Scientist: The target is a GIY-YIG domain-containing protein from Photobacterium: MSEQQSDLESSESSLNTEKLWYVYLIRTRSNSLYCGVTVDVERRFKQHQTGKQGAKSLKGKGPLTLAWSECIGNKRQAMQIEYRIKRLVKAKKEALIQGKWQVTSLLDSI

The starting minibinder is: QDYYAEGYSPRQLRLAYRVYLLQYRFYLVARYRGASRREVRSFYRDYRQAYRLYRRIYRYLRSQ

Here is the predicted structure of the unmutated complex.
Amino acid sequence: MSEQQSDLESSESSLNTEKLWYVYLIRTRSNSLYCGVTVDVERRFKQHQTGKQGAKSLKGKGPLTLAWSECIGNKRQAMQIEYRIKRLVKAKKEALIQGKWQVTSLLDSI
Amino acid sequence: QDYYAEGYSPRQLRLAYRVYLLQYRFYLVARYRGASRREVRSFYRDYRQAYRLYRRIYRYLRSQ
């Protein structure tokens, strides 16, 4: 499943730190978790719910729930966090949703 | 640039502040864990950028 640049709100003609990027988790009907990044969580979630401009891996998987989101910073940082979250087992993602740990523990450089 | 040229809101100020605090924690964790100097410097730059955005929004709102 490709999630790269599906949130093309990036305004690549703009500049480096103008927008604040979020990382988020969406829960499907089958209780699986999808991770993405965006500058606008509400709009991106609606795109996923409608299926038109949403992730293909989420088509037909509704009803969807926005389970968690956090504003990270610039696009690079949000994408790094997204990558690390995607690699976690589901139980660890569930613990994040429940607030049992914080994204700062995902620092790759450590 | 275009998206933020018109102005900022109090909600954006609060968000920028929370992001600055998060970025500062990233920097502190990197230093505490003994990450390489290159890695620590990268986190330092990131938190400085977050601080500058917060300050820019703060100054804008005070000028209103």

Colleague: Every structure and binding outcome here is predicted rather than measured.

Scientist: Take that binder as the template, our best design so far. How would affinity change with A35→K?

Colleague: Predicted affinity is higher, so this mutant becomes the template. The loop alanine has no stable partner, whereas lysine rests against target L107 and hydrogen-bonds to the backbone of target L107 and I110. That reach probably outweighs the lost contact between binder Y4 and target K19.

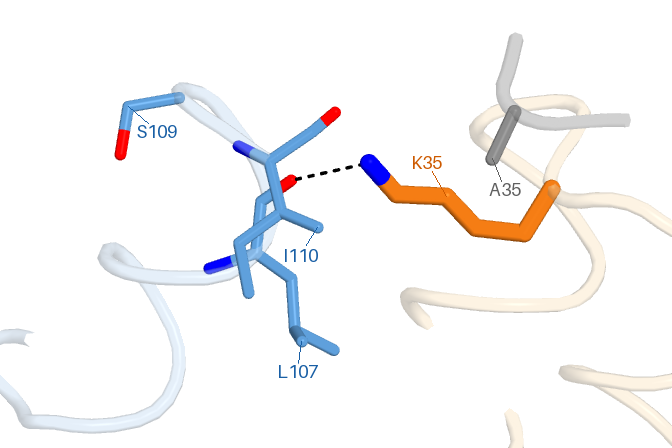
A35→K beside target L107, S109 and I110, with the old side chain gray, the new one orange and target residues blue. Here and below, any dashes link polar atoms that lie close in one sampled model; the text goes by what most predictions agree on, which may be fewer bonds.

Scientist: Does Y3→P sacrifice binding strength?

Colleague: No, predicted strength improves greatly, and the edit joins the template. In the binder's opening loop, tyrosine only grazes target E18, while proline settles against target V39. Binder D2 gains a salt bridge to target K19, and binder Y4 meets that lysine and hydrogen-bonds to target L20's backbone. Proline's rigidity may position the whole loop.

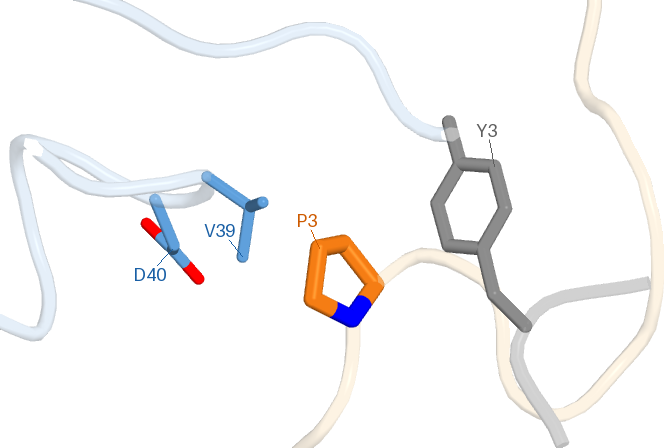
Y3→P beside target V39 and D40.

Scientist: In the model, does R25→E tighten or loosen the complex?

Colleague: It loosens it severely, leaving no reliable pose. This first-helix arginine only brushes target T104, so contacts don't explain the loss. Glutamate might be repelled by target D108.

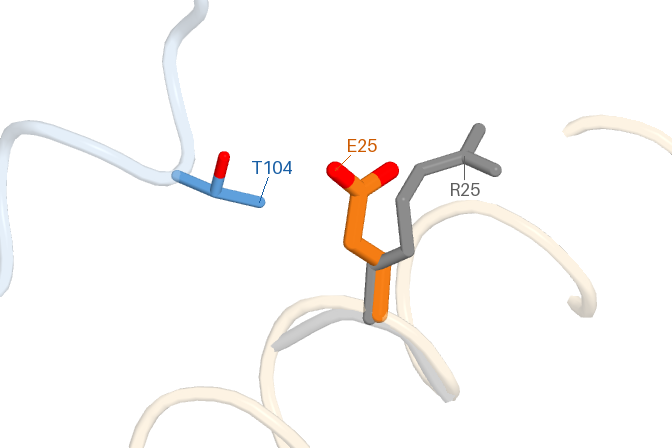
R25→E overlaid on the template's pose, beside target T104.

Scientist: How would you describe the impact of P3→M on binding?

Colleague: Strongly negative, by the prediction. Methionine loses target V39, and binder D2's salt bridge and Y4's hydrogen bond disappear, although binder L22 gains target V103. This fits the idea that proline organizes the loop.

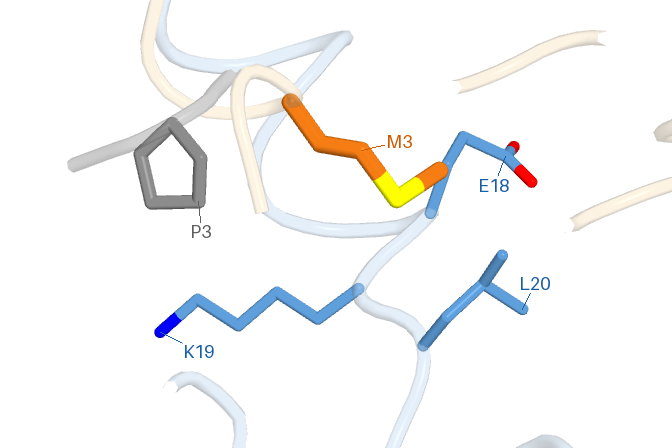
P3→M with target E18, K19 and L20.

Scientist: Does L53→F compromise binding relative to the template?

Colleague: Yes, it is predicted to. Either side chain on the second helix lies against target E18 and L20, while binder K35 slips off target L107. The local contacts give no clear cause, though the ring may fit less comfortably.

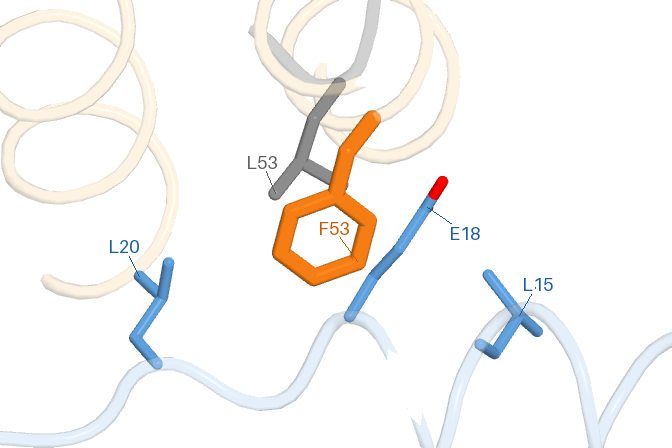
L53→F near target L15, E18 and L20.

Scientist: Imagine the template with only D46→P. How would its affinity compare?

Colleague: Expected affinity is far lower, with no dependable placement of the binder. Aspartate touches and hydrogen-bonds to target Q77. Proline's side chain cannot make that bond, and it probably distorts the second helix too.

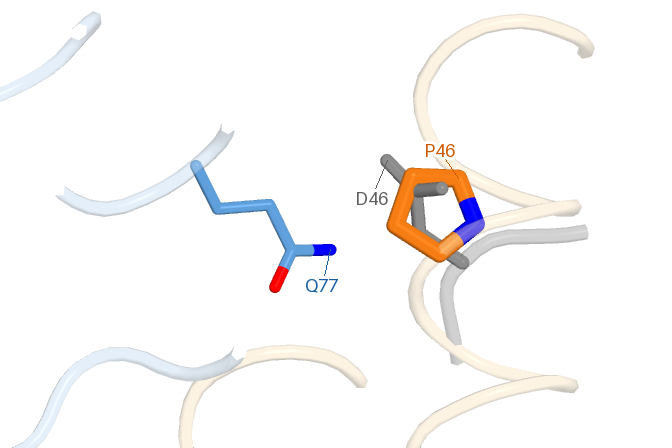
D46→P overlaid on the template's pose, beside target Q77.

Scientist: Does V29→W cost binding strength?

Colleague: Yes, a great deal in the model. Valine on the first helix contacts target L107; tryptophan instead leans on target D108 and hydrogen-bonds to it. Binder F26 loses target I81, and binder K35 loses its packing against target L107, suggesting that the bulky ring disturbs its neighbors.

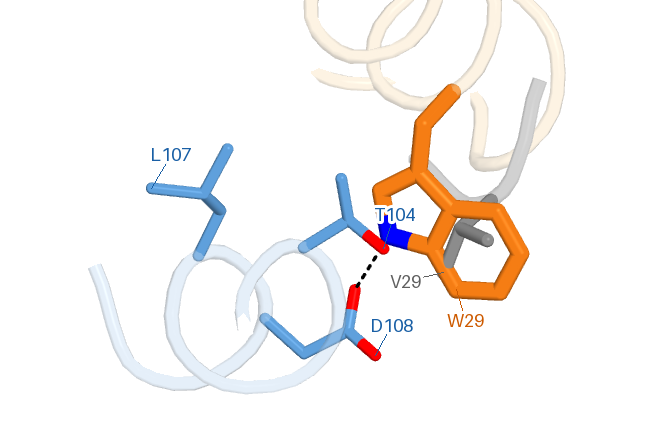
V29→W with target T104, L107 and D108.

Scientist: Do Y8→A, Q23→S and L53→F together tighten or loosen the complex?

Colleague: The modelled complex is much looser, and the pose shifts. Loop position 8 loses its hydrogen bond to target E18's backbone. Serine at 23 still bonds to target Q77 but not to target I72's backbone, perhaps being too short. Phenylalanine keeps target L20 but loses E18. The blame cannot be pinned on one edit, though L53→F also hurts alone.

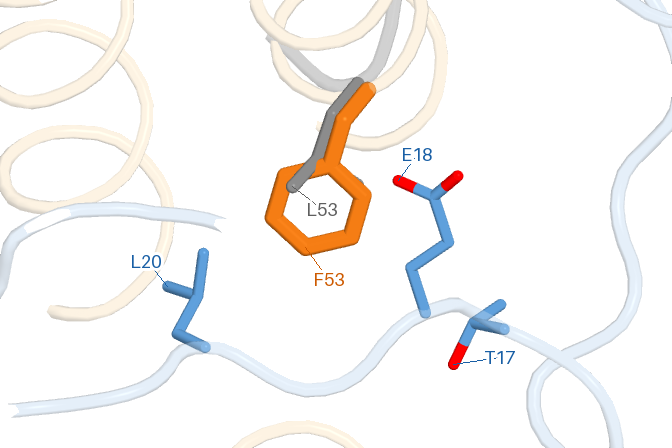
L53→F with target T17, E18 and L20.

Scientist: What is the impact of Y4→D, R33→Y and L53→I?

Colleague: Very negative, the prediction says. Aspartate gives up tyrosine's hold on target K19 and L20. Position 33 trades a salt bridge with target D108 for simple packing, and isoleucine retains target E18 but not L20. Binder D2 and P3 also lose their partners, so several losses may add up.

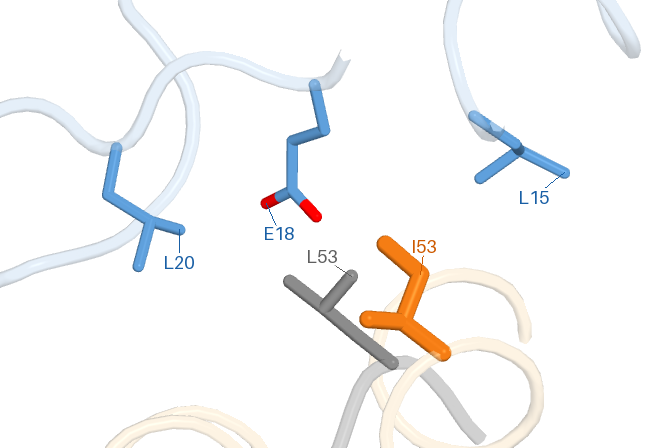
L53→I near target L15, E18 and L20.

Scientist: Does F26→Y compromise binding?

Colleague: Yes, predicted binding suffers badly. From the first helix, phenylalanine nestles among target I81, V103, T104 and L107. Tyrosine hydrogen-bonds to target T104's backbone and touches L107 and D108, but leaves I81 and V103. Binder V19 also loses target L20 and C71. The hydroxyl probably suits this largely nonpolar patch poorly.

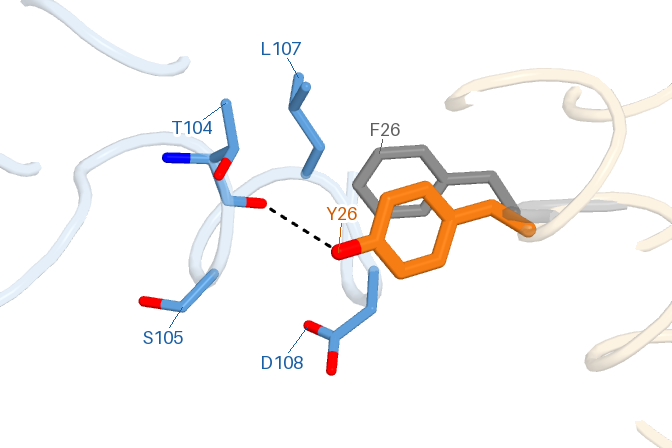
F26→Y with target T104, S105, L107 and D108.

Scientist: How would affinity compare with just Q23→N?

Colleague: It is computed to be comparable, so the template stays. The shorter amide on the first helix keeps the hydrogen bonds to target Q77 and the backbone of I72. That apparently suffices, even though binder D46 loses its bond to target Q77.

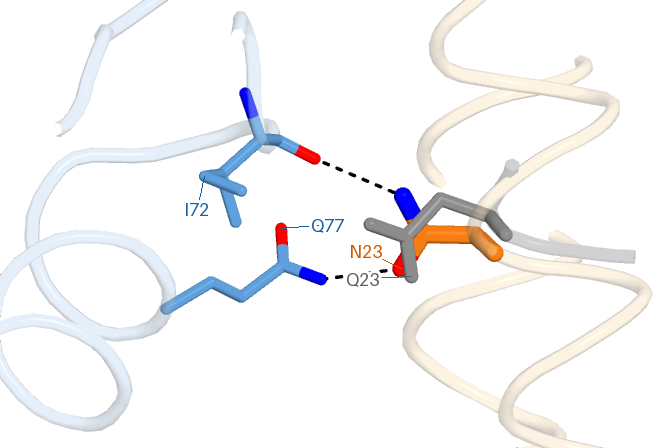
Q23→N beside target I72 and Q77.

Scientist: Does combining L15→A, V29→L and Y32→E sacrifice strength?

Colleague: No, predicted strength improves, and this mutant becomes the template. All three edits lie in the first helix. Alanine largely gives up target Y22 and C71, position 29 moves from target L107 to T104, and position 32 has no lasting contact either way. Binder A16 gains target L20, binder L22 gains target V103, and binder F26 exchanges target I81 and V103 for I110. The helix may sit better overall, but no single edit can take the credit.

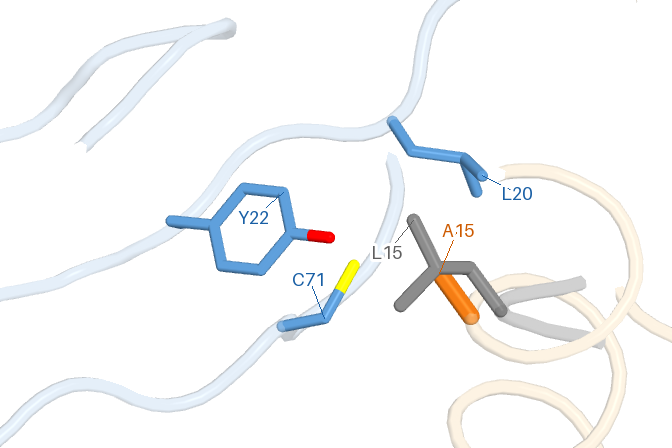
L15→A near target L20, Y22 and C71.

Scientist: Is the complex tighter or looser with P3→F, V19→N and K35→A?

Colleague: Far looser in the model, with no trustworthy pose. In the template, proline meets target V39, valine on the first helix covers target C71, I72 and G73, and lysine now forms a salt bridge with target D108. Removing loop rigidity, a nonpolar contact and a charge pair together is plausibly too much.

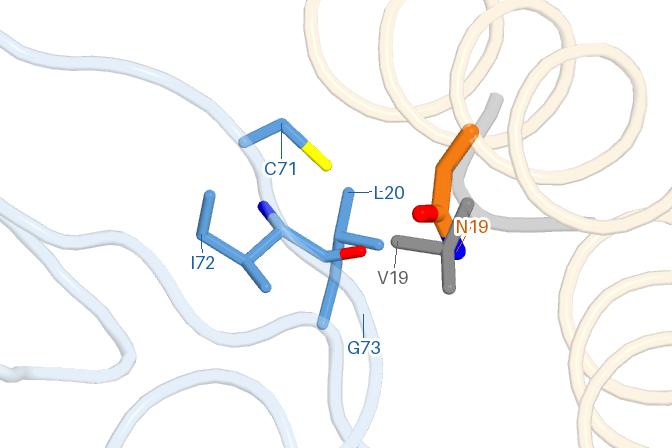
V19→N with target L20, C71, I72 and G73.

Scientist: What effect do Q23→N, K35→F and Q49→E have?

Colleague: Most likely a negative one on predicted binding. Asparagine keeps the bond to target I72's backbone and adds one to Q77. Position 49 on the second helix, previously just skimming target E18 and N74, now touches target T17 and hydrogen-bonds to N74. Phenylalanine swaps the salt bridge with target D108 for contact with L107. That loss might outweigh the gains, but this mutant doesn't isolate it.

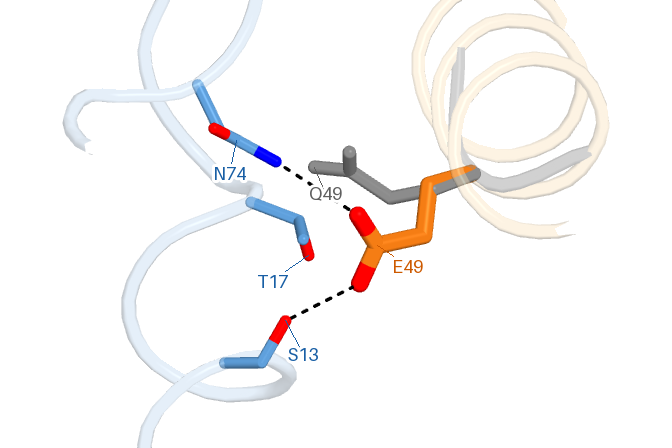
Q49→E with target S13, T17 and N74.

Scientist: Does Q1→K compromise binding?

Colleague: No, it matches the template in the prediction, and is not carried forward. Either residue hydrogen-bonds to target R43 through its own backbone, so the side chain probably matters little.

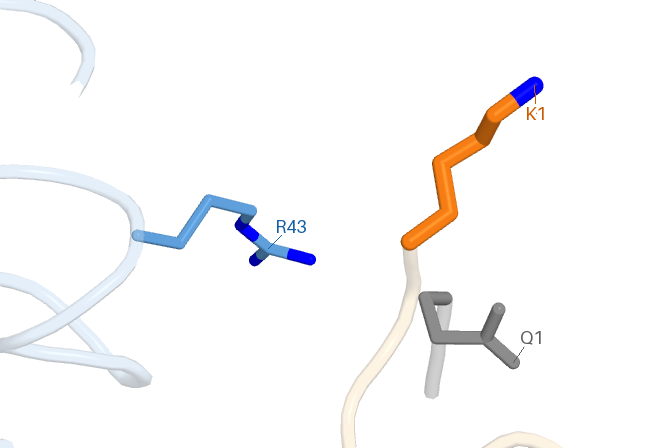
Q1→K beside target R43.

Scientist: Picture a mutant with Y4→F, R25→S and K35→R. Where would its affinity stand?

Colleague: Below the template's, by the prediction. Phenylalanine, lacking the hydroxyl, loses the bond to target L20's backbone and scarcely reaches K19. Position 25 still only brushes target T104. Arginine bonds to target L107's backbone instead of pairing with D108. Contacts with target V39, E42 and R43 also vanish, so the opening loop may be less well anchored, though the edits' effects can't be separated.

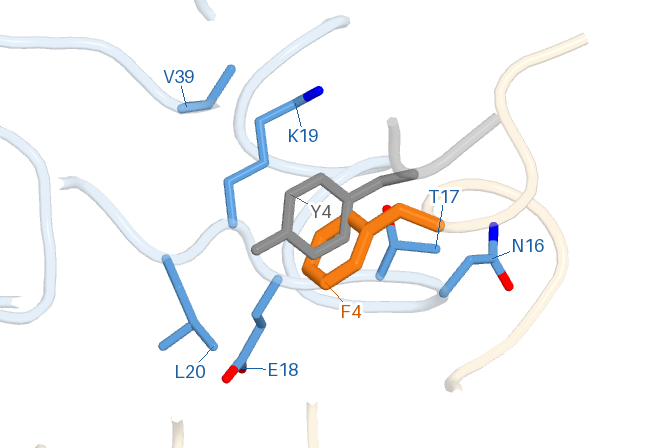
Y4→F with target N16, T17, E18, K19, L20 and V39.

Scientist: Do Y4→R, F26→L and A30→V sacrifice strength?

Colleague: Yes, predicted strength falls sharply, and the binder shifts. Arginine abandons target K19 and L20 and merely grazes N16. Leucine keeps target L107 but trades T104 and I110 for D108, while valine loses alanine's faint touch on L107. Binder Q1, D2 and P3 lose their contacts too. Disturbing loop and helix together probably explains the drop.

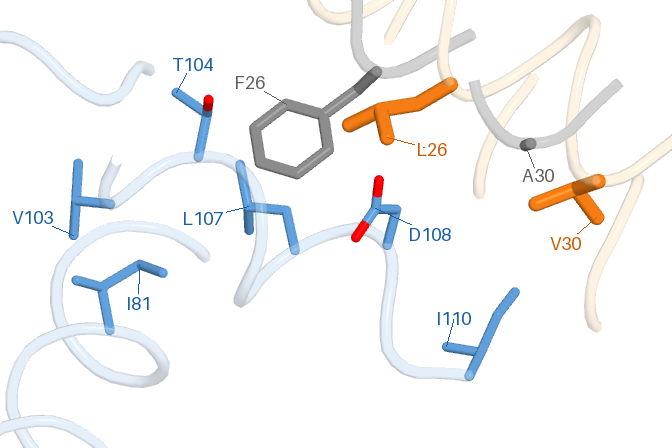
F26→L and A30→V with target I81, V103, T104, L107, D108 and I110.

Scientist: Which design is best overall?

Colleague: The one carrying Y3→P, L15→A, V29→L, Y32→E and A35→K. Its interface is confidently modelled, and it is predicted to bind far better than the start: QDPYAEGYSPRQLRAAYRVYLLQYRFYLLARERGKSRREVRSFYRDYRQAYRLYRRIYRYLRSQ

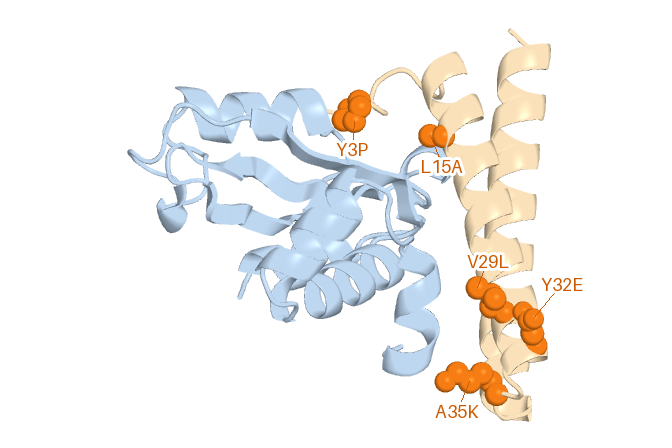
The final complex, with the target pale blue, the binder pale orange and side chains that differ from the start as orange spheres.

Scientist: So what does this target want from a binder?

Colleague: The predictions favor an anchored opening loop, with binder D2 pairing with target K19, proline at 3 against target V39, and tyrosine at 4 bonding to target L20's backbone. They favor nonpolar helix faces, with binder V19 and L22 around target I72, binder F26 and F43 on target L107, and binder L53 on target L20. The best design also has a small residue at 15 and a medium aliphatic one at 29.

Among polar contacts, they favor an amide at binder position 23 for target I72's backbone, binder D46 opposite target R76, and binder R33 and K35 beside target D108. In the binder, they argue against replacing P3, and against glutamate at 25, tyrosine at 26, tryptophan at 29, proline at 46 or phenylalanine at 53.